# Fitting a nanobody to a thioredoxin's helix and strand

The surface this nanobody covers is made of a helix, the strand beside it and the short loop joining them. It belongs to thioredoxin from Candidatus Hadarchaeia. All structures and outcomes described here are computed predictions, and none comes from an experiment.

Target sequence: MKKVEVFGHGCSKCEFIAKRIMDVLEELNIEGKVEKITEDSKIIERGIILTPAVVVDGVLKCEGRIPTRDEIKNWLR

Starting nanobody: DVQLVESGGGLVQAGGSLRVSCAASGRTISDYNMGWFRQAPGKEREFVAAIYELGDFTYYADSVKGRFTISRDSAKNTVYLQMNSLKPEDTAVYYCAALDKKGGSRVSRQRNYDYWGQGTQVTVSS

A model of the two together, with the target as the first chain:
Amino acid sequence: MKKVEVFGHGCSKCEFIAKRIMDVLEELNIEGKVEKITEDSKIIERGIILTPAVVVDGVLKCEGRIPTRDEIKNWLR
Amino acid sequence: DVQLVESGGGLVQAGGSLRVSCAASGRTISDYNMGWFRQAPGKEREFVAAIYELGDFTYYADSVKGRFTISRDSAKNTVYLQMNSLKPEDTAVYYCAALDKKGGSRVSRQRNYDYWGQGTQVTVSS
Repeated sequence: MKKVEVFGHGCSKCEFIAKRIMDVLEELNIEGKVEKITEDSKIIERGIILTPAVVVDGVLKCEGRIPTRDEIKNWLR
Repeated sequence: DVQLVESGGGLVQAGGSLRVSCAASGRTISDYNMGWFRQAPGKEREFVAAIYELGDFTYYADSVKGRFTISRDSAKNTVYLQMNSLKPEDTAVYYCAALDKKGGSRVSRQRNYDYWGQGTQVTVSS
């Protein structure tokens, strides 16, 4: 099962990213778990400088922007 | 724990409309992705529609897109499924379910849902 973490302060961009990731999980028939992480201490501990950020299976994939569907597909495959 | 009770099922003619409701108690539905599933006689339970706890985003099975609308009223702790342009193949027991995200996050997969209602029968006559 894929583990996806969306780091951010609960803004609309973070919600949109989480939704886009969930849509891709549905499209690709991939089992995964998407969590939003809004706690500042966890954001800092992970070394994230720019929110929103996406971490897939413990690997930072992007920060400071909204990823495209194609990028997300590549990360989840 | 959340308890879910469906209501509003009945007999309706093809082309007609019906709204089913899912009343929740014990916990607020705003903490869950909420889904509707259905099971026709002799068939496996299948996904119909879901509403995400995030931003009221929705996701529909292809067979119901454009005809069914899922919504929620957080003040009433209730989820609705508005079913329009009903067809005989929509005949089924309709189940409401809540996904707590402790497992997988896919709303179309019934295994990911932790809490289930007992169902309400919808029968569409030709």

Numbering runs sequentially along each chain, without an antibody scheme. At the start, the binder's CDR2 loop rests Tyr52, Phe57 and Tyr59 on the target helix, and Leu54 on the strand. CDR3 hydrogen-bonds to that strand through Ser105, while its Arg106 and Arg109 face an acidic patch formed by target Glu26 and Glu31. Each candidate modifies the best design so far, and its changes carry forward only if predicted binding strengthens.

## CDR2 beside the helix and the base of CDR3

Problem: What does G55Y/L99K do to the starting design?

Solution: Predicted binding is weaker. Binder Gly55 only grazes target Glu15, whereas Tyr55 lies against Glu15, Ala18 and Lys36. Binder position 99 makes no lasting contact as either residue. Losses elsewhere, including binder Tyr52's contact with target Lys19, may offset the new packing.

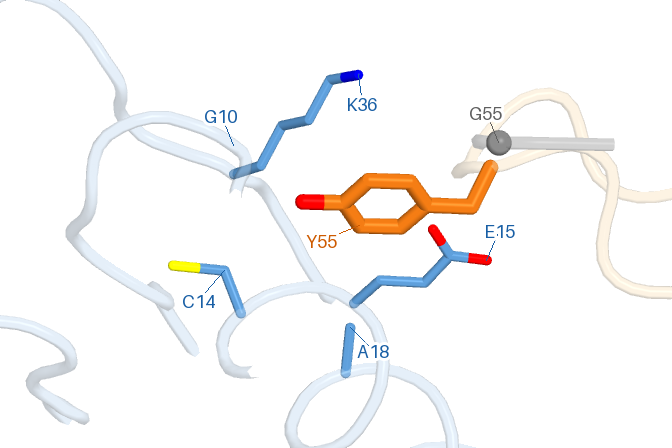
G55Y, with the old residue in gray, the new in orange and target residues including Glu15, Ala18 and Lys36 in blue. These views use one predicted model apiece and draw its polar contacts as dashes; some don't hold up in repeat predictions, and the text doesn't count them.

Problem: How does G55Y/L99K/G103Q compare with the start?

Solution: It weakens predicted binding. Binder Tyr55 meets target Glu15 and Lys36, and Lys99 forms a salt bridge to target Glu31, while Gln103 hardly engages. Binder Arg106 loses its own bridge to Glu31, so the lysine may simply compete for a partner.

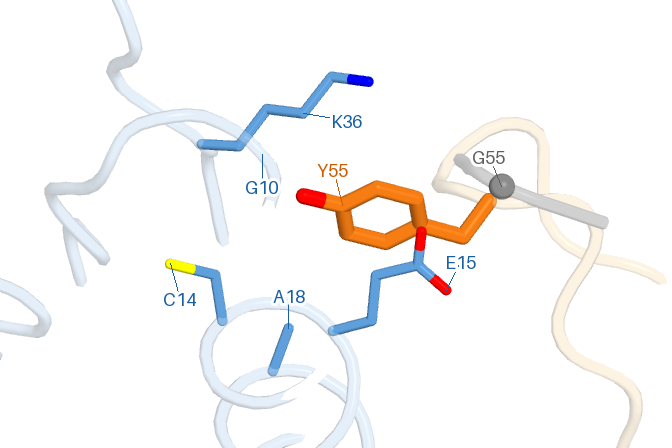
G55Y near target Cys14, Glu15, Ala18 and Lys36, with the old binder overlaid on the new pose.

## The helix face and the acidic patch

Problem: What follows from Y52L/R106T, one change in each loop?

Solution: Predicted binding is much weaker, and the binder cannot be placed reliably, leaving only the old contacts to reason from. Binder Tyr52 covers target Lys19 and Met22, while Arg106 pairs with target Glu26 and Glu31. Threonine has neither arginine's reach nor its charge, a likely cost.

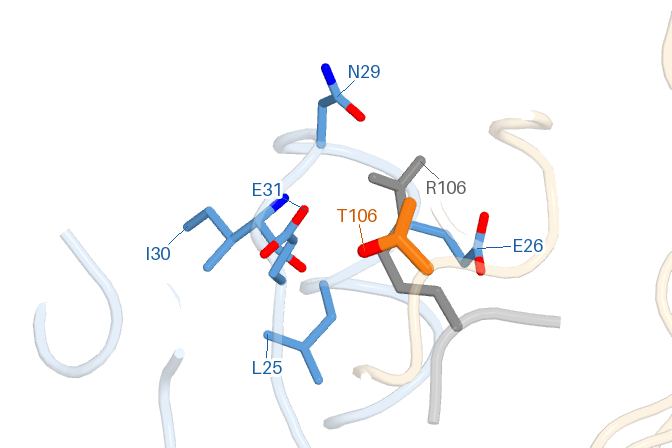
R106T beside target Leu25, Glu26, Asn29 and Glu31.

Problem: Y52F/K102Y/R106T keeps a ring at binder position 52. How does it fare?

Solution: Far weaker binding is predicted, with no dependable pose. Binder Lys102 bonds to target Lys33 through its backbone, which tyrosine could in principle preserve. Suspicion falls on R106T, shared with the previous candidate, though it is not isolated.

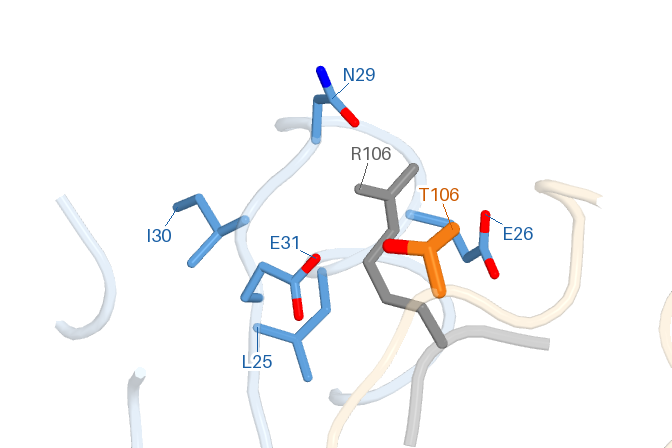
R106T with target Glu26, Asn29, Ile30 and Glu31.

## CDR3 along the strand

Problem: What happens when G103W/S105Q enlarges two small CDR3 residues?

Solution: Predicted binding weakens sharply, and placement becomes uncertain. Binder Ser105 hydrogen-bonds to the backbone of target Gly32 and Val34. Such bonds need a close approach, which glutamine or the nearby tryptophan may obstruct.

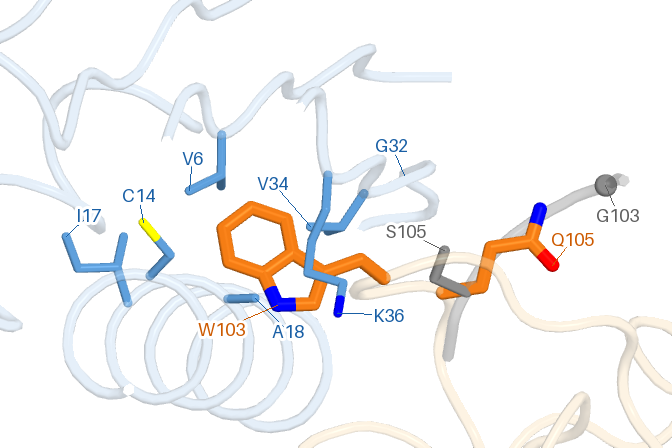
G103W/S105Q overlaid on the earlier pose, with target residues including Ala18, Gly32, Val34 and Lys36.

Problem: How does the same stretch respond to the polar changes G103D/G104S/S105E?

Solution: This candidate is predicted to bind much more weakly and has no settled pose. Binder Gly103 and Gly104 only skim the target, but their flexibility may help seat Ser105. Added acids could also repel target Glu31.

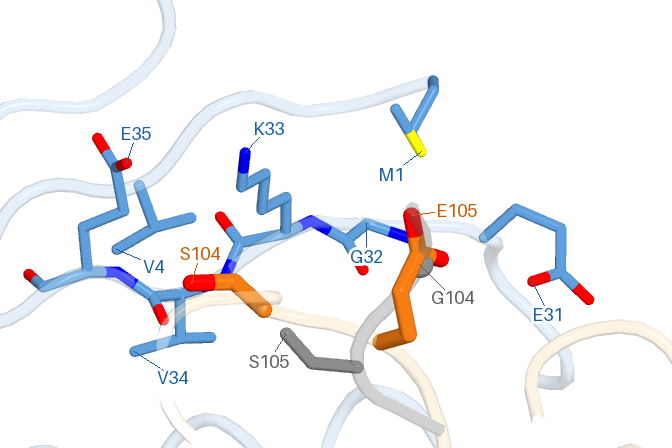
G104S/S105E overlaid on the earlier pose, near target Glu31, Gly32, Lys33 and Val34.

## Both loops across helix and strand

Problem: What is the effect of L54S/Y59F in CDR2?

Solution: Predicted binding is far weaker, without a trustworthy placement. Binder Leu54 leans on target Lys36, and Tyr59 on target Glu26. Serine offers less nonpolar surface and phenylalanine lacks the hydroxyl, so either loss could matter.

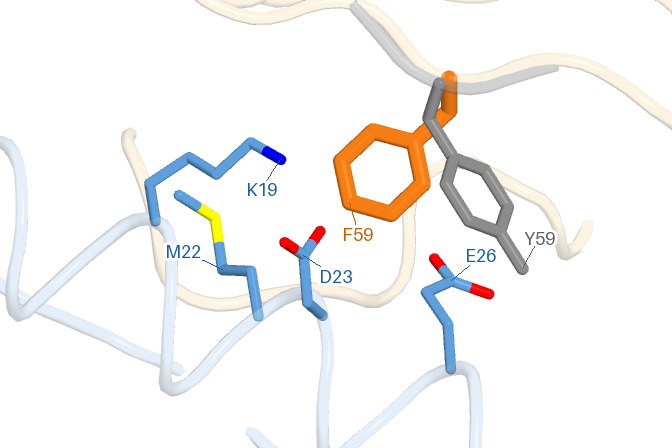
Y59F overlaid on the earlier pose, beside target Lys19, Met22, Asp23 and Glu26.

Problem: Does Y52W/G103Q/G104Q strengthen or weaken predicted binding?

Solution: It weakens it greatly, leaving the pose unresolved. Tryptophan may crowd target Lys19 and Met22, where binder Tyr52 sits, and replacing both glycines may restrict how CDR3 bends.

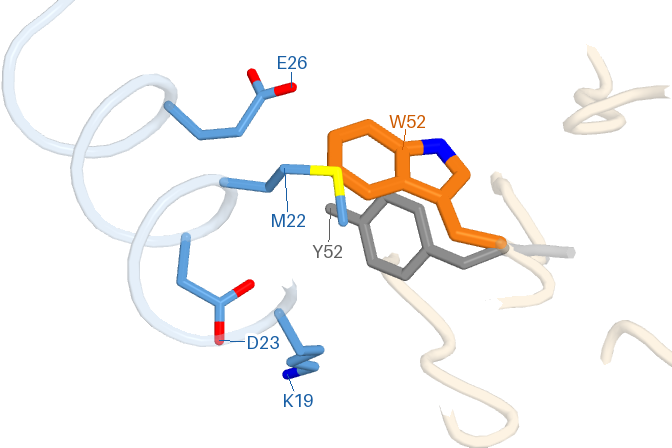
Y52W overlaid on the earlier pose, with target Lys19, Met22, Asp23 and Glu26.

Problem: What comes of introducing neutral amides with L54Q/R106N/R109N?

Solution: Much weaker binding is expected, and no clear pose emerges. Both binder arginines form salt bridges with target Glu31, and Arg106 with Glu26 too. Short, uncharged asparagines probably cannot replace them, though the polar change at binder Leu54 may contribute.

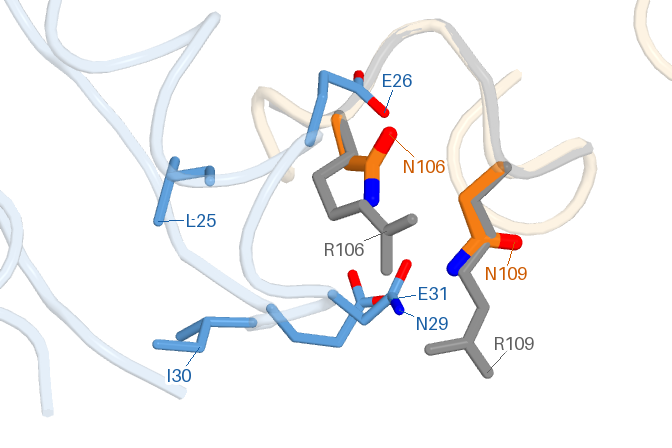
R106N/R109N overlaid on the earlier pose, facing target Glu26, Asn29 and Glu31.

Problem: And the nonpolar set G55A/S105I/R109A?

Solution: Predicted binding becomes far weaker, with the placement in doubt. Isoleucine lacks binder Ser105's hydroxyl for bonding to target Val34, and alanine cannot reproduce Arg109's bridge to target Glu31. Both are plausible costs, inseparable here from G55A.

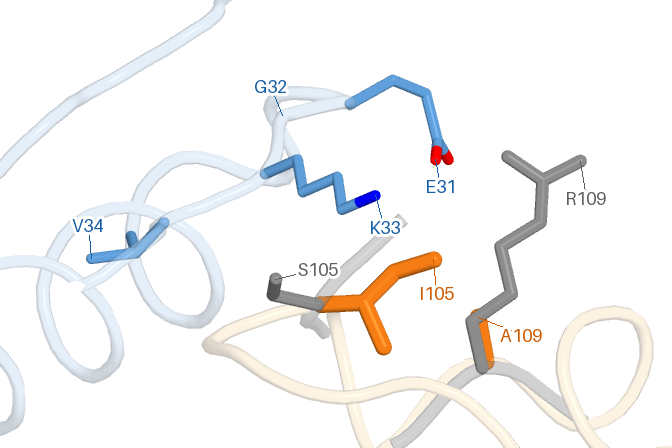
S105I/R109A beside target Glu31, Gly32, Lys33 and Val34.

Problem: How does G104N/V107N affect the design?

Solution: It makes predicted binding much weaker and the pose unreliable. Binder Gly104 only brushes target Met1 and Gly32, and Val107 bonds to target Glu26 through its backbone. These contacts do not explain the result, though loop shape might.

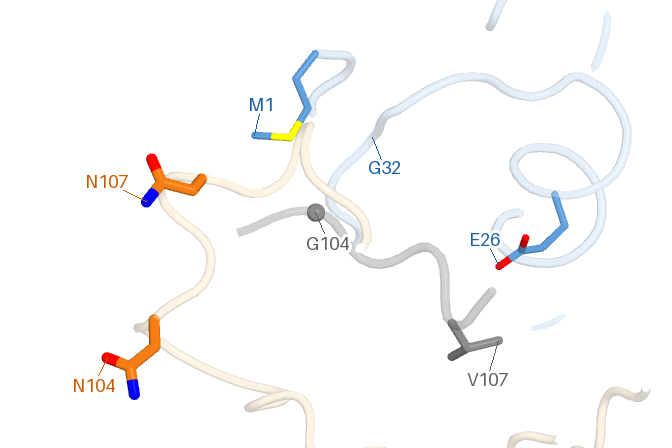
G104N/V107N overlaid on the earlier pose, with target Met1, Glu26 and Gly32.

Problem: What does L54W/K102R/V107P bring?

Solution: Binding is predicted to be far weaker, with no convincing pose. Proline lacks the backbone NH that binder Val107 presumably offers target Glu26. Tryptophan may also be too large for binder Leu54's place against target Lys36.

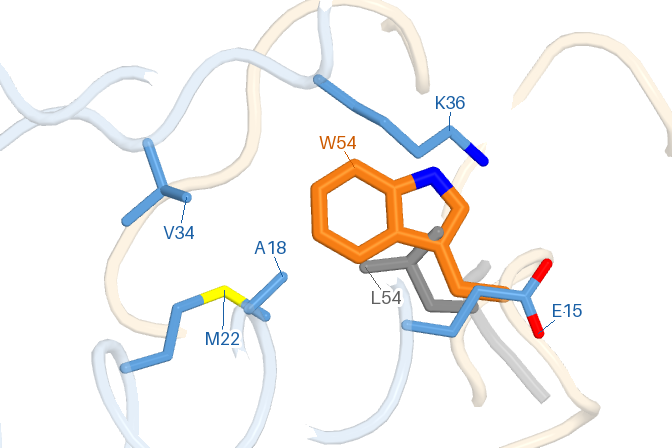
L54W among target Glu15, Ala18, Met22, Val34 and Lys36.

## CDR2 between helix and strand

Problem: Y52A/G55Y removes one tyrosine and adds another. What is the result?

Solution: Predicted binding is much stronger, making this the best design so far. Binder Ala52 scarcely reaches target Met22, but Tyr55 settles against target Glu15, Ala18 and Lys36, and binder Leu54 gains target Met22 and Val34. The gain comes despite the loss of binder Arg106's salt bridge to target Glu26.

Tyr55 also appears in the weaker candidates that keep Tyr52 and carry L99K, so context matters. A small residue at 52 may let CDR2 sit closer, or L99K may mask the tyrosine's benefit.

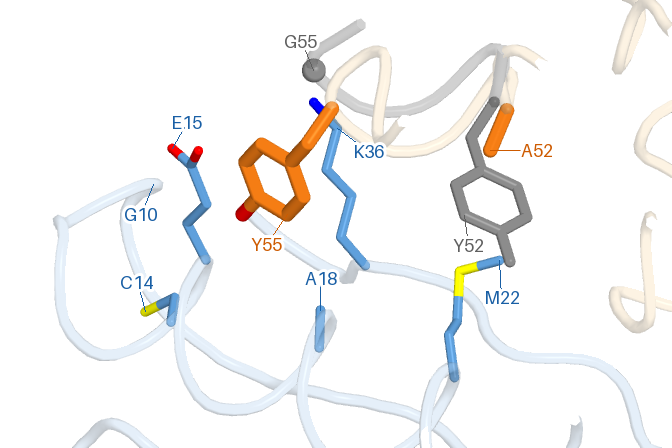
Y52A/G55Y near target Glu15, Ala18, Met22 and Lys36, with the old binder overlaid on the new pose.

Problem: With Y52A/G55Y carried forward, what does E53T/L54I/L99K do?

Solution: The prediction is weaker binding. Binder Leu54 contacts target Ala18, Met22, Val34 and Lys36, while Ile54 keeps only Met22 and Val34. Isoleucine's earlier branching may fit less well. Binder positions 53 and 99 make no steady contact, although L99K again accompanies a decline.

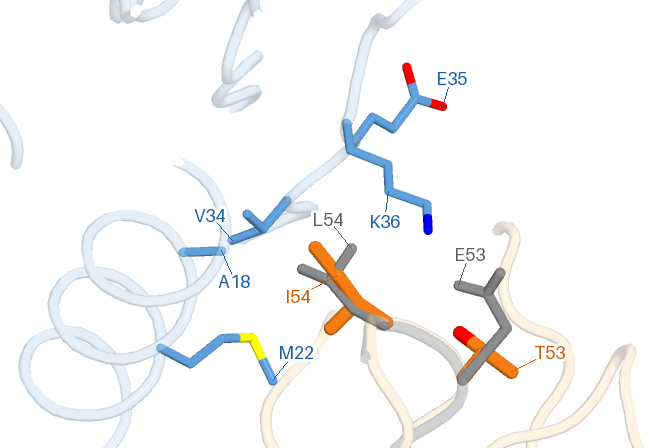
E53T/L54I with target Ala18, Met22, Val34 and Lys36.

## The two ends of the helix

Problem: How does F57I/G104D/S108I compare with the best design so far?

Solution: Predicted binding is stronger, and all three changes carry forward. Binder Ile57 keeps target Ala18 and Lys19 but gives up Phe57's contacts with Glu15 and Met22, while binder Tyr55 gains target Gly10 and Cys14. Binder Asp104, unlike the glycine, hydrogen-bonds to target Gly32's backbone. Binder Ile108 retains the backbone bond to target Glu26 and trades serine's side-chain bond for packing.

Together these gains seem to outweigh placing an acid near target Glu31 and losing both arginines' salt bridges to it. No single change can take the credit.

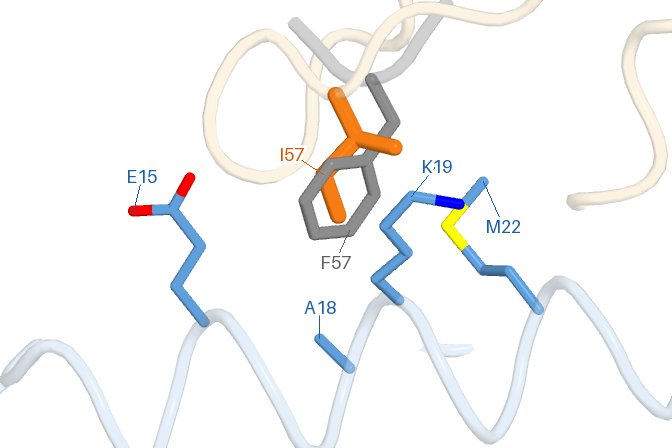
F57I beside target Glu15, Ala18, Lys19 and Met22.

Problem: On this new background, what follows from Y55L/R109T?

Solution: Predicted binding is far weaker, and no firm pose remains. Leucine probably cannot match binder Tyr55's span across target Gly10, Cys14, Glu15, Ala18 and Lys36. Threonine also removes the charge of binder Arg109, which by now pairs with target Glu26.

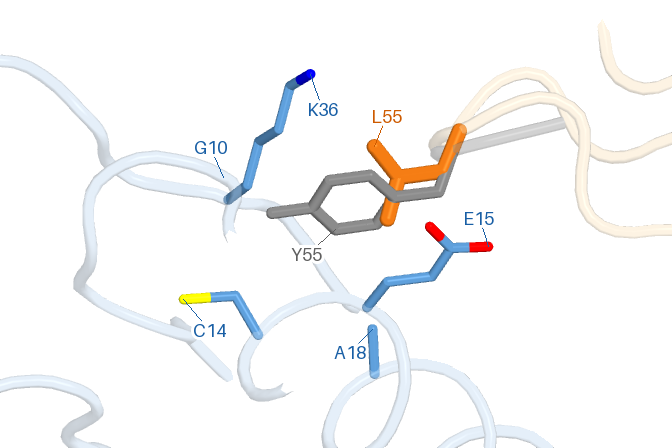
Y55L overlaid on the earlier pose, among target Gly10, Cys14, Glu15, Ala18 and Lys36.

Problem: What about Y55A/D104G/R111K?

Solution: It greatly weakens predicted binding and leaves placement uncertain. Binder Arg111 has no steady target contact, so the likelier costs are losing Tyr55's ring and Asp104's bond to target Gly32.

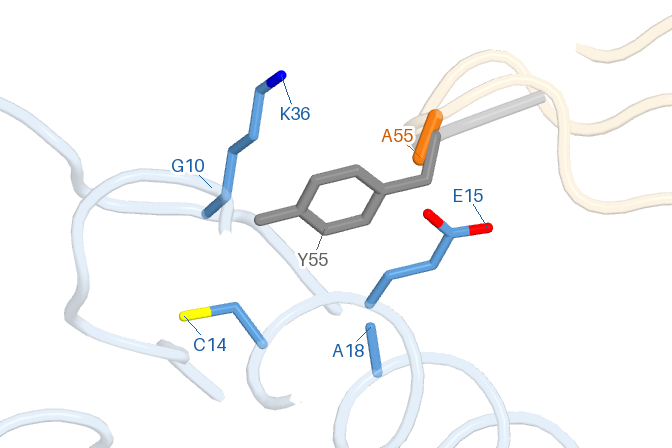
Y55A overlaid on the earlier pose, near target Cys14, Glu15, Ala18 and Lys36.

Problem: How does Y59E/I108V/R109F fare?

Solution: Much weaker binding is predicted, without a reliable pose. Binder Tyr59 now rests on target Met22 and hydrogen-bonds to Asp23, which glutamate would probably repel. Phenylalanine cannot keep binder Arg109's salt bridge to target Glu26, and Val108 offers less packing surface.

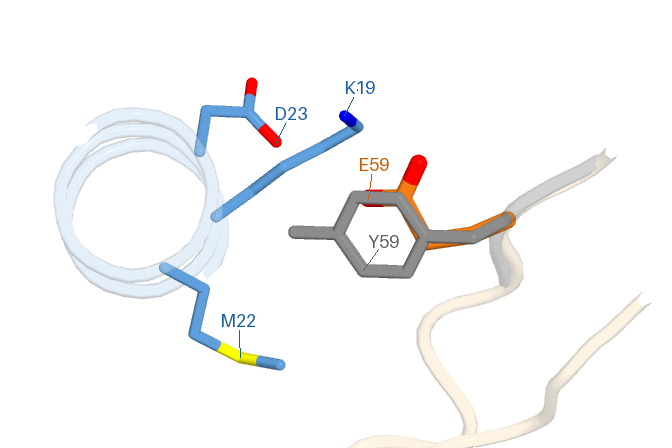
Y59E overlaid on the earlier pose, beside target Lys19, Met22 and Asp23.

Problem: Where does Y55T/G103S/D104H leave the design?

Solution: Predicted binding is far weaker, with the pose undetermined. Histidine removes the like charge beside target Glu31 but may forfeit binder Asp104's bond to target Gly32. Threonine is probably too small to replace binder Tyr55, and Ser103 may stiffen CDR3.

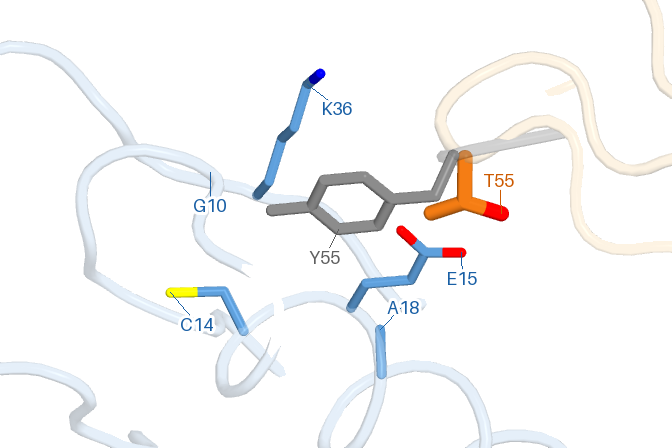
Y55T overlaid on the earlier pose, with target Gly10, Cys14, Glu15, Ala18 and Lys36.

## The whole interface

The best design overall carries Y52A/G55Y/F57I/G104D/S108I. Its predicted binding is much stronger than the starting design's, and its interface is modelled with confidence.

Final nanobody: DVQLVESGGGLVQAGGSLRVSCAASGRTISDYNMGWFRQAPGKEREFVAAIAELYDITYYADSVKGRFTISRDSAKNTVYLQMNSLKPEDTAVYYCAALDKKGDSRVIRQRNYDYWGQGTQVTVSS

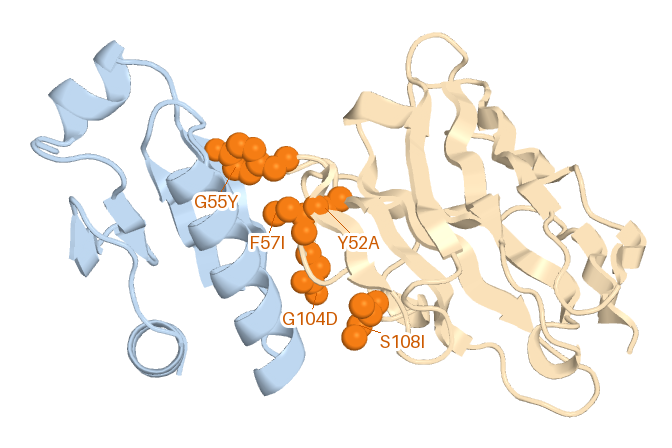
The final complex, with the target pale blue, the binder pale orange and side chains that differ from the start as orange spheres.

In CDR2, the predictions favor a broad aromatic Tyr55 against target Cys14, Glu15, Ala18 and Lys36, combined with a small residue at binder position 52. They also favor leucine at 54 between helix and strand, a nonpolar side chain at 57, and Tyr59 reaching target Met22 and Asp23.

In CDR3, they favor a small, hydrogen-bonding Ser105 against the target strand, long positive arginines at 106 and 109 around target Glu26 and Asn29, and backbone groups at 107 and 108 free to bond to that glutamate. Binder Asp104 and Ile108 fit in combination with Ile57, while position 103 stays glycine.

Because every candidate combines changes, these preferences are inferences. The predictions argue against shrinking binder Tyr55, enlarging Ser105, neutralizing either interface arginine, or introducing glutamate at 59, lysine at 99 or proline at 107.